User: The surface this binder covers is a largely hydrophobic stretch of helices, with loops along its edge, on an AB hydrolase-1 domain-containing protein from Gammaproteobacteria.

The target sequence is MDKSITPPHIANLALESRVVFETGSGLLSLLTEKSQSIGSGKPVLVIPGFGASDMSTFILRNYLKRSGFEAHGWGLGINRGTTGKVRDSLIKKVAALHQKTNQKVAVVGWSLGGIFARELARNQTQHIDCVVTLASPFAGSPHGNRLFPIALLVSGKPFTKEDEQSFDRRTTPPPVRTLALHSRTDGIVNWKCSLEPIAAESFNDEVQCSHFGFPSNPQVLRKVAMFIAATPN

The starting 76-residue minibinder is MTPEERIALAGHFLLYKIMFPDDGATLEEFLDFIADEGFSLAFDFVIYMFMGPDPPEMKAWLRRFRRWVRRYRRRR

In silico complex, binder last:
């Protein structure tokens, strides 16, 4: 981990208020944009961020459905950051989706949900087509995430040296085609924490987006749909 | 309220109706509530909506809105 990485500048935190406009724009895009049938029934599992439920990904999931994907929420209520039974449920869900559709599953994770998506792809590679992470704090330092102290408080556990070593081991890209989206004006997660290292099938792309706007922002919706559709080989 | 703000808030009202389909509140009431009580309530609505309809934060926001609507309707 790079311990010199800090949370985003306070000015970027103020810009999080633009989520009001991003949500409105995202819903308008969902309702007015001509749908393209590019999804070919491909199953997509969408994982919400810390403190959020499937309601937070409503616009993203419906945009993907209108694009021809079989988009699913994670179905596990509010994401509290715990991994035990959640991991088992996600493993079962991707296996079932693969078998039902006869297609490998694309996994899209917002913020903390992207960390879950990456780990799921390592453990269930045979069922996973690709991963997309949306402003996910998997690299750099956990201290570059403004929600990290809150997540520690909720967990009731300190961040140990073993946790630091586990973080460093998880920075390796998952063994599937991967897109990481970041915003340099993200007010919650330092954008340097959301970058995949250079590798053959790992890609980074920039969007103009608030942290909270990622599941709704039209630029994000389009880039996600296009990336997950581009799995011919 | 600017046209850009009205458009964004109309989108939020659609999410409101999806979340609370049996509620009889109108778009005009929703827009006037935000204009009267403060734009920060639109930000709060988005954040609480992420958690869904059941948590106490969304319920408190909803109670505030419904109380305001009752007062608004009495003046009409």

How do they meet?

Expert: All structures and binding effects here are inferred by computation, not observed. The binder's first helix lies against target Val20, Phe21, Leu27, Leu28 and Phe58. Its third helix also covers Val20 and Phe21, along with target Val19, Met55 and Phe212, and ends at the loop carrying Ser53. Each variant is made from the template, the best design so far, and compared with it.

User: What does Pro3Arg + Phe50Gln + Met51Arg do to the starting binder?

Expert: Predicted binding is improved, and this variant becomes the template. At the end of the third helix, Gln50 trades the phenylalanine's packing against target Phe212 for a hydrogen bond to that residue's backbone, while staying against Ser56 and Trp110. Binder positions 50 and 51 both remain hydrogen-bonded to target Ser53, and Arg3 makes no lasting contact. A polar side chain may suit this spot, although the three mutations share the credit.

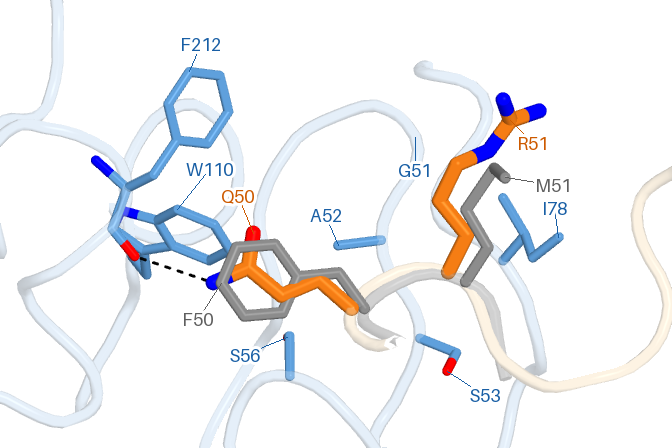
Phe50Gln + Met51Arg near target Ser53, Trp110 and Phe212, with old side chains gray, new ones orange and target residues blue. In every panel, a dashed line is a polar contact in that particular model; the description keeps to bonds found in a majority of the models.

User: And Ile7Phe + Leu15Gln, in the first helix?

Expert: The modelled interaction gets much weaker. Phe7 leans more fully on target Leu28, but Gln15 only grazes Leu27 and Phe58, where the leucine made hydrophobic contact. Either that loss or the bulk of the new ring could be responsible.

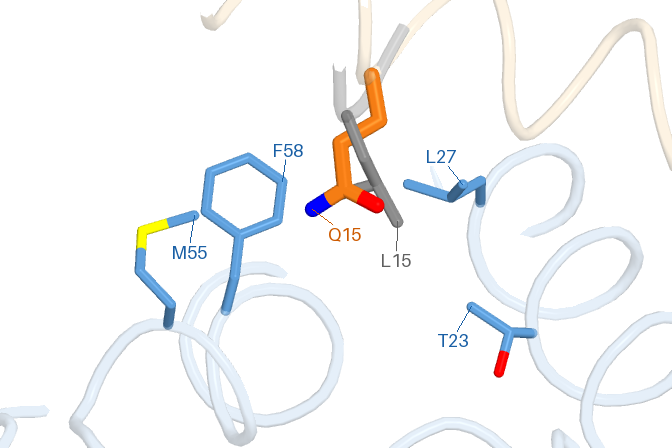
Leu15Gln with target Thr23, Leu27, Met55 and Phe58.

User: What about Ala8Phe + Phe43Lys?

Expert: It scores far below the template, and the complex cannot be modelled reliably. In the template, binder Ala8 sits against target Phe21, while binder Phe43 covers Glu16, Ser17 and Val19. A ring may not fit in the alanine's space, and lysine would be a poor substitute for an aromatic face.

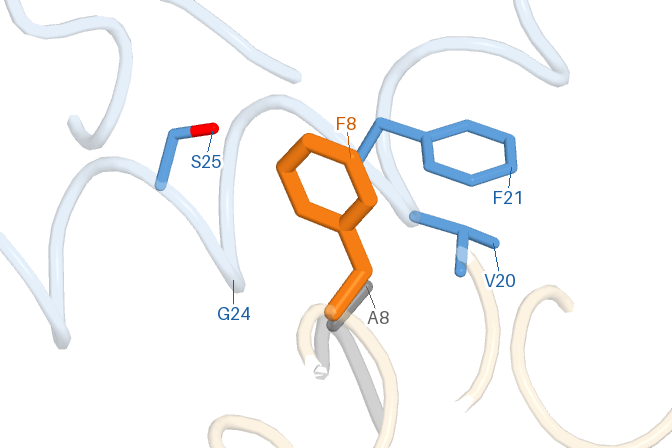
Ala8Phe, laid onto the template's pose, with target Val20, Phe21, Gly24 and Ser25.

User: How does Glu4Thr + Glu5Asp fare?

Expert: Predicted binding is sharply reduced. Near the start of the first helix, position 4 still brushes target Phe21 and position 5 still rests on it, so the contacts offer no explanation. Threonine and aspartate both favor helices less than glutamate does, which might matter.

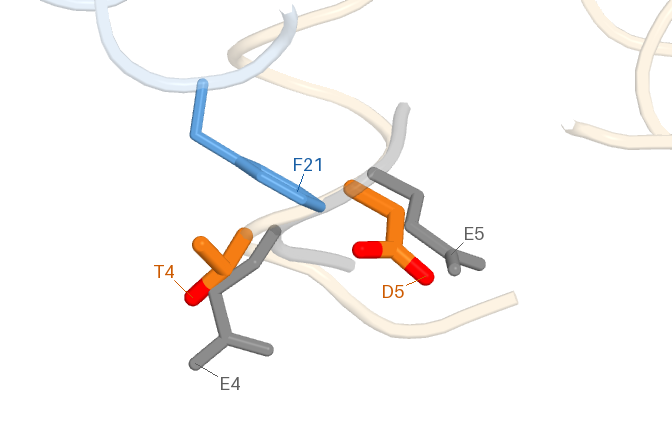
Glu4Thr + Glu5Asp beside target Phe21.

User: Next is Ile47Val + Met49Phe + Gln50Arg, in the third helix.

Expert: This scores well below the template. The shorter Val47 no longer reaches target Phe212, and binder Val46 loses target Val20. Phe49 still meets target Met55, and Arg50 keeps the glutamine's hydrogen bonds while adding contacts. The lost hydrophobic packing is a plausible cost, as is a positive charge beside target Trp110 and Phe212.

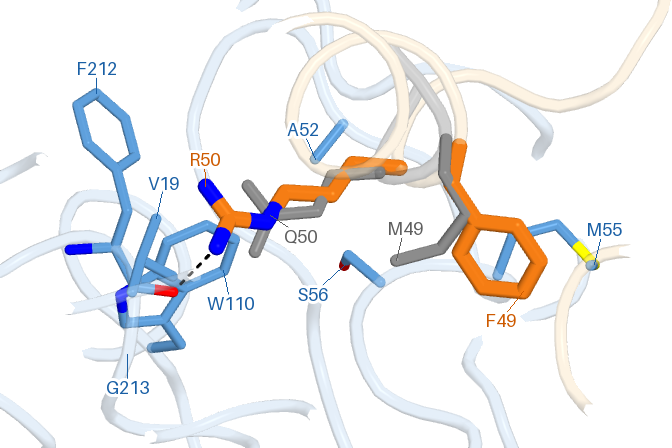
Met49Phe + Gln50Arg among target Met55, Ser56, Trp110 and Phe212.

User: What happens with Val46Asn + Arg51Thr?

Expert: Predicted binding is essentially unchanged, so the template stays. Asn46 gives up target Val20 but hydrogen-bonds to Thr23. Binder Thr51 adds a bond to the backbone of target Gly51 and touches Ile78. Elsewhere, binder His12 loses its bond to target Val20, and binder Met49 leaves target Met55. Gains and losses may cancel.

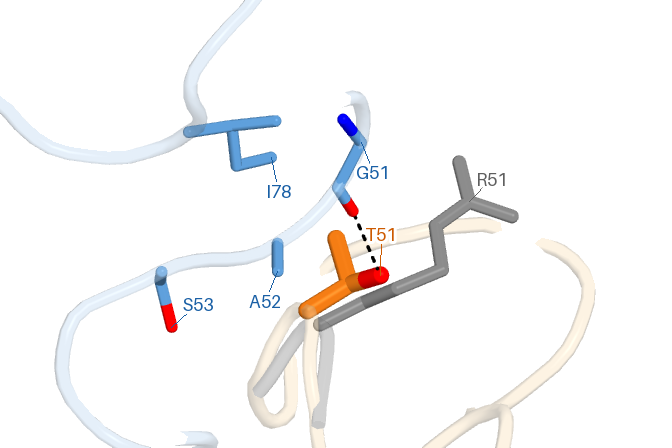
Arg51Thr beside target Gly51, Ser53 and Ile78.

User: And Glu5Gln + Met19Asn?

Expert: The modelled interaction gets stronger, and both mutations enter the template. Gln5 lies against target Phe21 as the glutamate did, while binder Asn19 has less contact with target Met55 than the methionine had. No new contact accounts for the gain. One possibility is that a neutral amide is easier than a carboxylate to place against an aromatic ring.

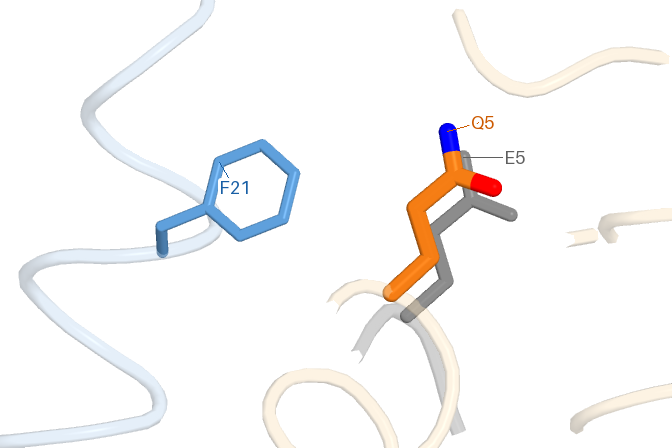
Glu5Gln beside target Phe21.

User: What does Ala8Asn + Gln50His do?

Expert: Predicted binding is greatly reduced. Asn8 adds a hydrogen bond to the backbone of target Phe21 and touches Gly24, but binder Gln5 loses Phe21 and binder His12 loses its packing against Gly24. His50 lacks the glutamine's bond to the target Phe212 backbone and its contact with Trp110. Crowding at position 8 and the missing bond are both candidate causes.

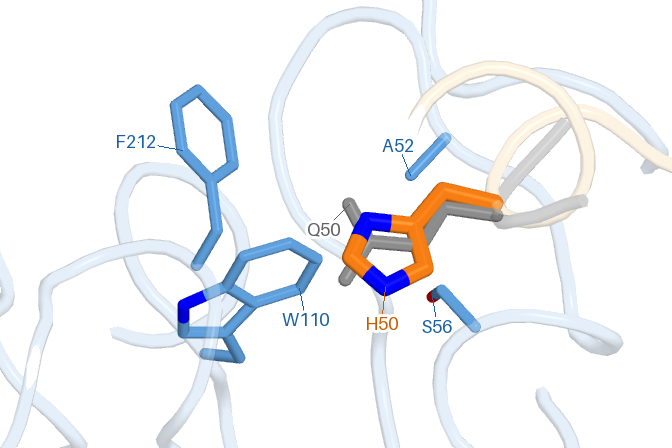
Gln50His among target Ala52, Ser56, Trp110 and Phe212.

User: How about Gly11Ala + His12Leu, midway along the first helix?

Expert: It scores above the template and takes its place. Ala11 settles against target Gly24 and Leu28, which the glycine only skimmed. Leu12 keeps contact with target Thr23 but gives up the histidine's hydrogen bonds to the Val20 and Gly24 backbone. Binder Met1, Ile7 and Ala8 gain contacts, while Leu15 and Val46 lose some. The added methyl group probably fills a small gap and steadies the helix, though the leucine could contribute too.

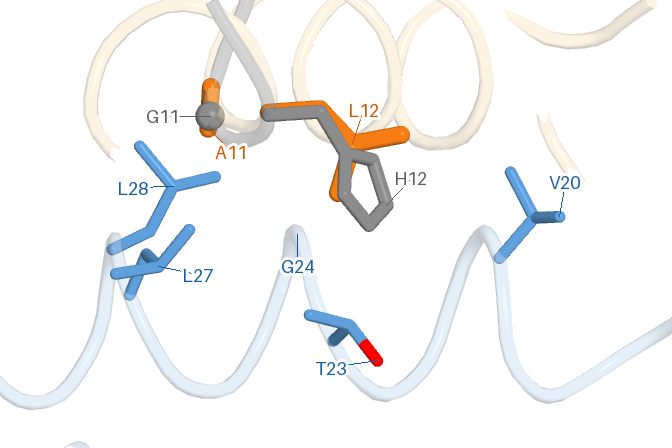
Gly11Ala + His12Leu facing target Val20, Thr23, Gly24 and Leu28.

User: Then Ile7Trp + Leu9Phe + Leu12Val?

Expert: The score falls far below the template's, and no dependable binding arrangement emerges. Binder Ile7 and Leu12 had been touching target Leu28 and Thr23, respectively, with Leu9 at the fringe of Val20. Two large rings may crowd this face, and valine is less suited to a helix than leucine. Both variants with an aromatic residue at position 7 fare poorly, though each carries other changes.

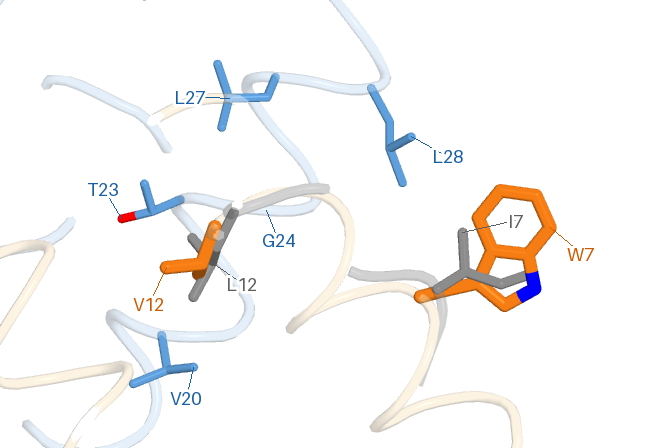
Ile7Trp + Leu12Val, laid onto the template's pose, with target Thr23, Gly24 and Leu28.

User: What about Gln50Lys + Arg51Met?

Expert: The modelled interaction becomes far weaker. Lys50 keeps the bond to the target Phe212 backbone and adds packing against Trp110 and Phe212. Binder Met51 loses target Gly51 and Ile78, which the arginine reaches in this template, and three first-helix contacts also disappear. As with Arg50, the backbone bond alone is not enough, perhaps because a charge is costly to bury here.

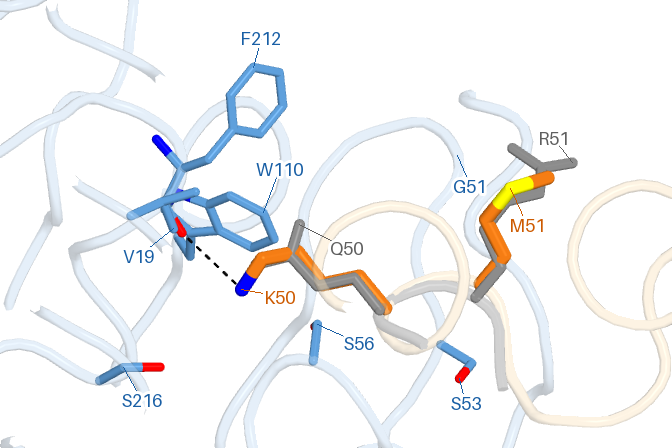
Gln50Lys + Arg51Met near target Gly51, Ser53, Trp110 and Phe212.

User: And Ile18Met + Arg51Thr + Pro55Arg?

Expert: This scores about level with the template and is not kept. Met18 preserves the contact with target Phe58. Thr51 holds on to target Ser53 but loses Gly51 and Ile78. Binder Arg55, in the following loop, picks up Ile78, although its positive charge comes close to target Arg80 and may offset any benefit.

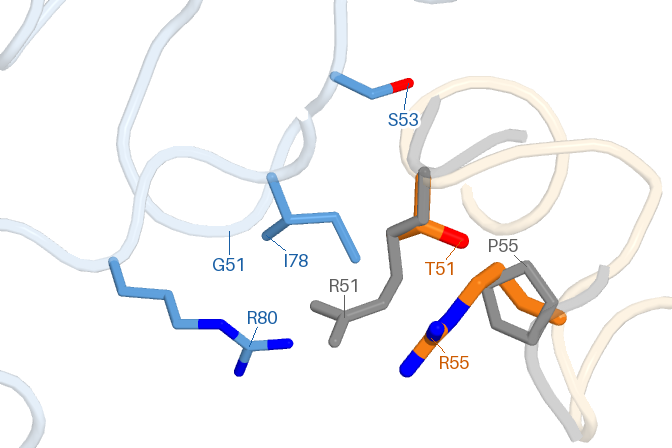
Arg51Thr + Pro55Arg near target Gly51, Ser53, Ile78 and Arg80.

User: What comes of Tyr48Asn + Phe65Tyr?

Expert: Predicted binding is about the same, and the template stands. These positions, in the binder's third and fourth helices, make no sustained contact with the target before or after, which probably explains the tolerance.

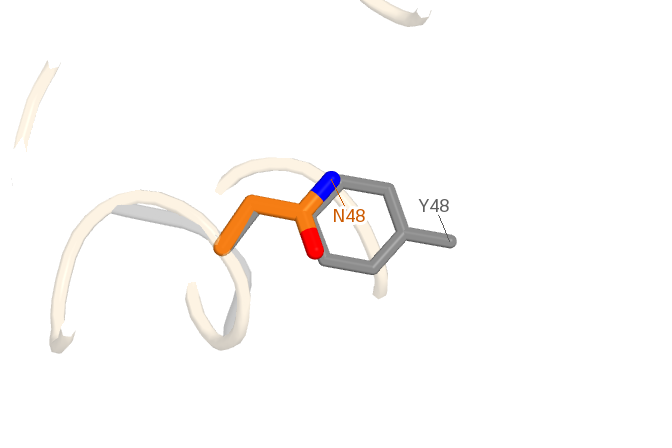
Tyr48Asn, with no target residue close enough to be drawn.

User: How does Phe39Tyr + Val46Tyr do?

Expert: Predicted binding is heavily reduced, and the binder's placement becomes uncertain. In the template, Phe39 covers target Val20 and Phe21, and Val46 fits against Val19 and Thr23. The similarly sized asparagine was tolerated at 46, so tyrosine may be too large. A hydroxyl at 39 could also be unwelcome on that hydrophobic patch.

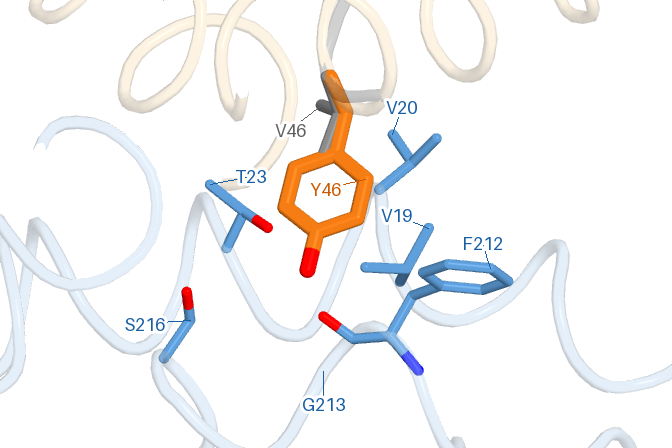
Val46Tyr, laid onto the template's pose, with target Val19, Val20, Thr23 and Phe212.

User: And Leu15Arg + Ile18Leu?

Expert: The modelled interaction is about as strong as before, so neither is carried forward. Leu15 only grazes the target in this template, and Arg15 forms a hydrogen bond to the target Met55 backbone. Leu18 still meets target Phe58. Binder Val46 and Gln50 each gain a contact, while Met49 loses one. Position 15 apparently need not be hydrophobic in this setting.

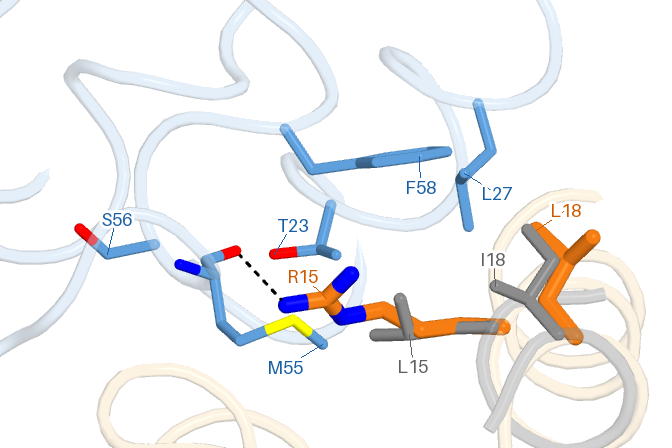
Leu15Arg + Ile18Leu facing target Leu27, Met55 and Phe58.

User: What does Gln5Asn + Leu9Phe do?

Expert: It scores below the template. Asn5 still touches target Phe21 and Phe9 gains contact with Val20, but binder Met1 and Ala8 lose Phe21 and Gly24, respectively. The start of the helix may sit less snugly. Like Asp5 earlier, Asn5 shortens the side chain, though neither is tested alone.

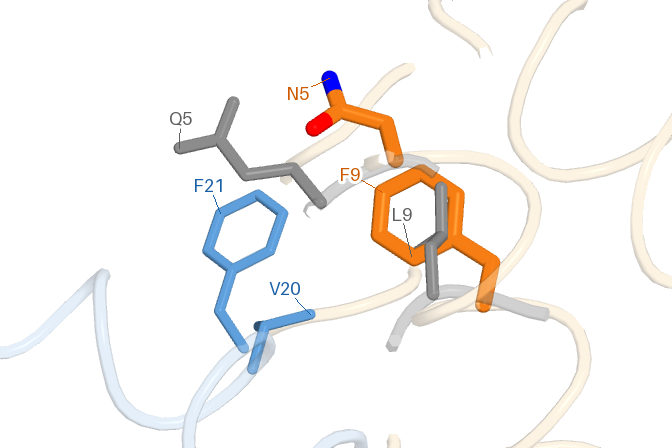
Gln5Asn + Leu9Phe beside target Val20 and Phe21.

User: What about Ala42Ser + Met49Ile + Gly52Ala?

Expert: The modelled interaction is much weaker, with no trustworthy structure for the complex. In the template, binder Ala42 touches target Val20, Met49 meets target Met55, and Gly52 passes near Ser53. Serine brings a hydroxyl to a nonpolar contact, isoleucine adds branching, and alanine restricts the loop. Any of these could be the cause.

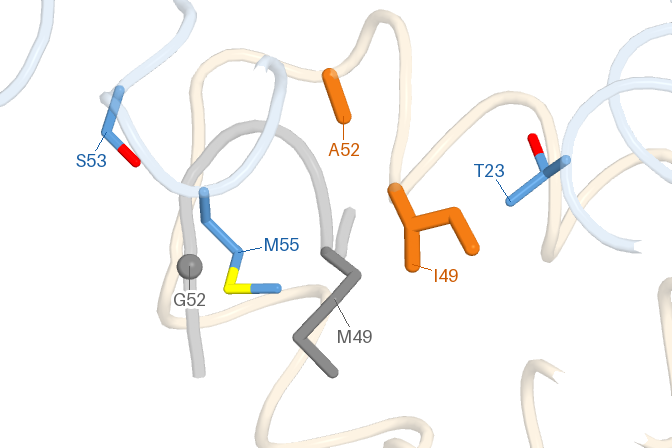
Met49Ile + Gly52Ala, laid onto the template's pose, with target Thr23, Ser53 and Met55.

User: And Leu12Asn + Leu14Met + Gln50Leu?

Expert: Predicted binding is reduced. Asn12 adds a hydrogen bond to the target Val20 backbone, and Met14 keeps target Leu31. Leu50 packs against target Trp110 and Phe212 but cannot make the glutamine's bond to the Phe212 backbone. Binder Leu15 and Val46 regain contacts, while Met1, Ile7 and Ala8 lose theirs from the Gly11Ala + His12Leu step. The missing bond or the reseated first helix may explain the decline.

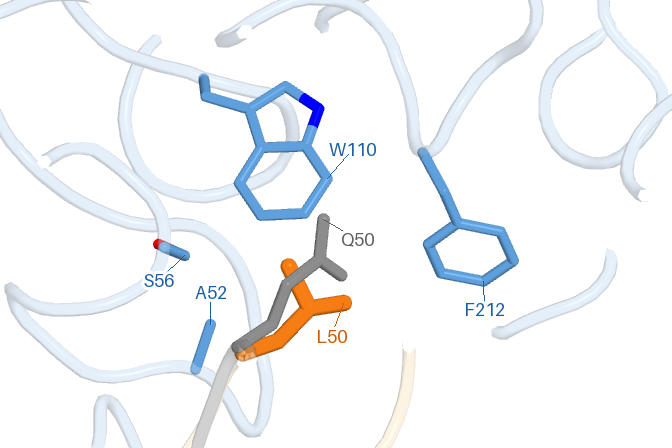
Gln50Leu among target Ala52, Ser56, Trp110 and Phe212.

User: Which design comes out best overall?

Expert: It is the template carrying Pro3Arg + Glu5Gln + Gly11Ala + His12Leu + Met19Asn + Phe50Gln + Met51Arg. Its predicted binding is greatly improved over the start, and its interface is modelled with confidence.

Its sequence is MTREQRIALAALFLLYKINFPDDGATLEEFLDFIADEGFSLAFDFVIYMQRGPDPPEMKAWLRRFRRWVRRYRRRR

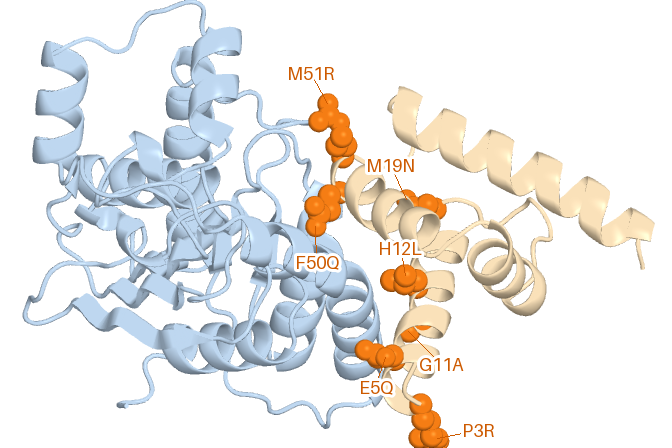
The final complex, with the target pale blue, the binder pale orange and side chains that differ from the start as orange spheres.

User: So what does this target want from a binder?

Expert: The predictions favor a close hydrophobic fit along its helices and hydrogen bonds at the loop edge. Every variant combines mutations, so individual preferences remain inferences.

In the binder's first helix, they favor alanines at 8 and 11 against target Phe21, Gly24 and Leu28, with Gln5 beside Phe21. Medium-sized nonpolar residues at 7, 12, 14 and 18 cover target Leu28, Thr23, Leu31 and Phe58, respectively.

In the third helix, they favor Phe39, Ala42, Phe43 and a compact residue at 46 over target Val19 and Val20, with Ile47 reaching target Phe212 and Met49 against target Met55. Neutral, polar Gln50 bonds to the target backbone at Ser53 and Phe212, and position 51 accepts arginine or threonine.

The predictions argue against aromatic rings at binder positions 7, 8, 9 and 46, shorter side chains at 5 and 47, and positive charges at 43 and 50. Extra contacts alone are a poor guide, since several variants gain them and still score below the template.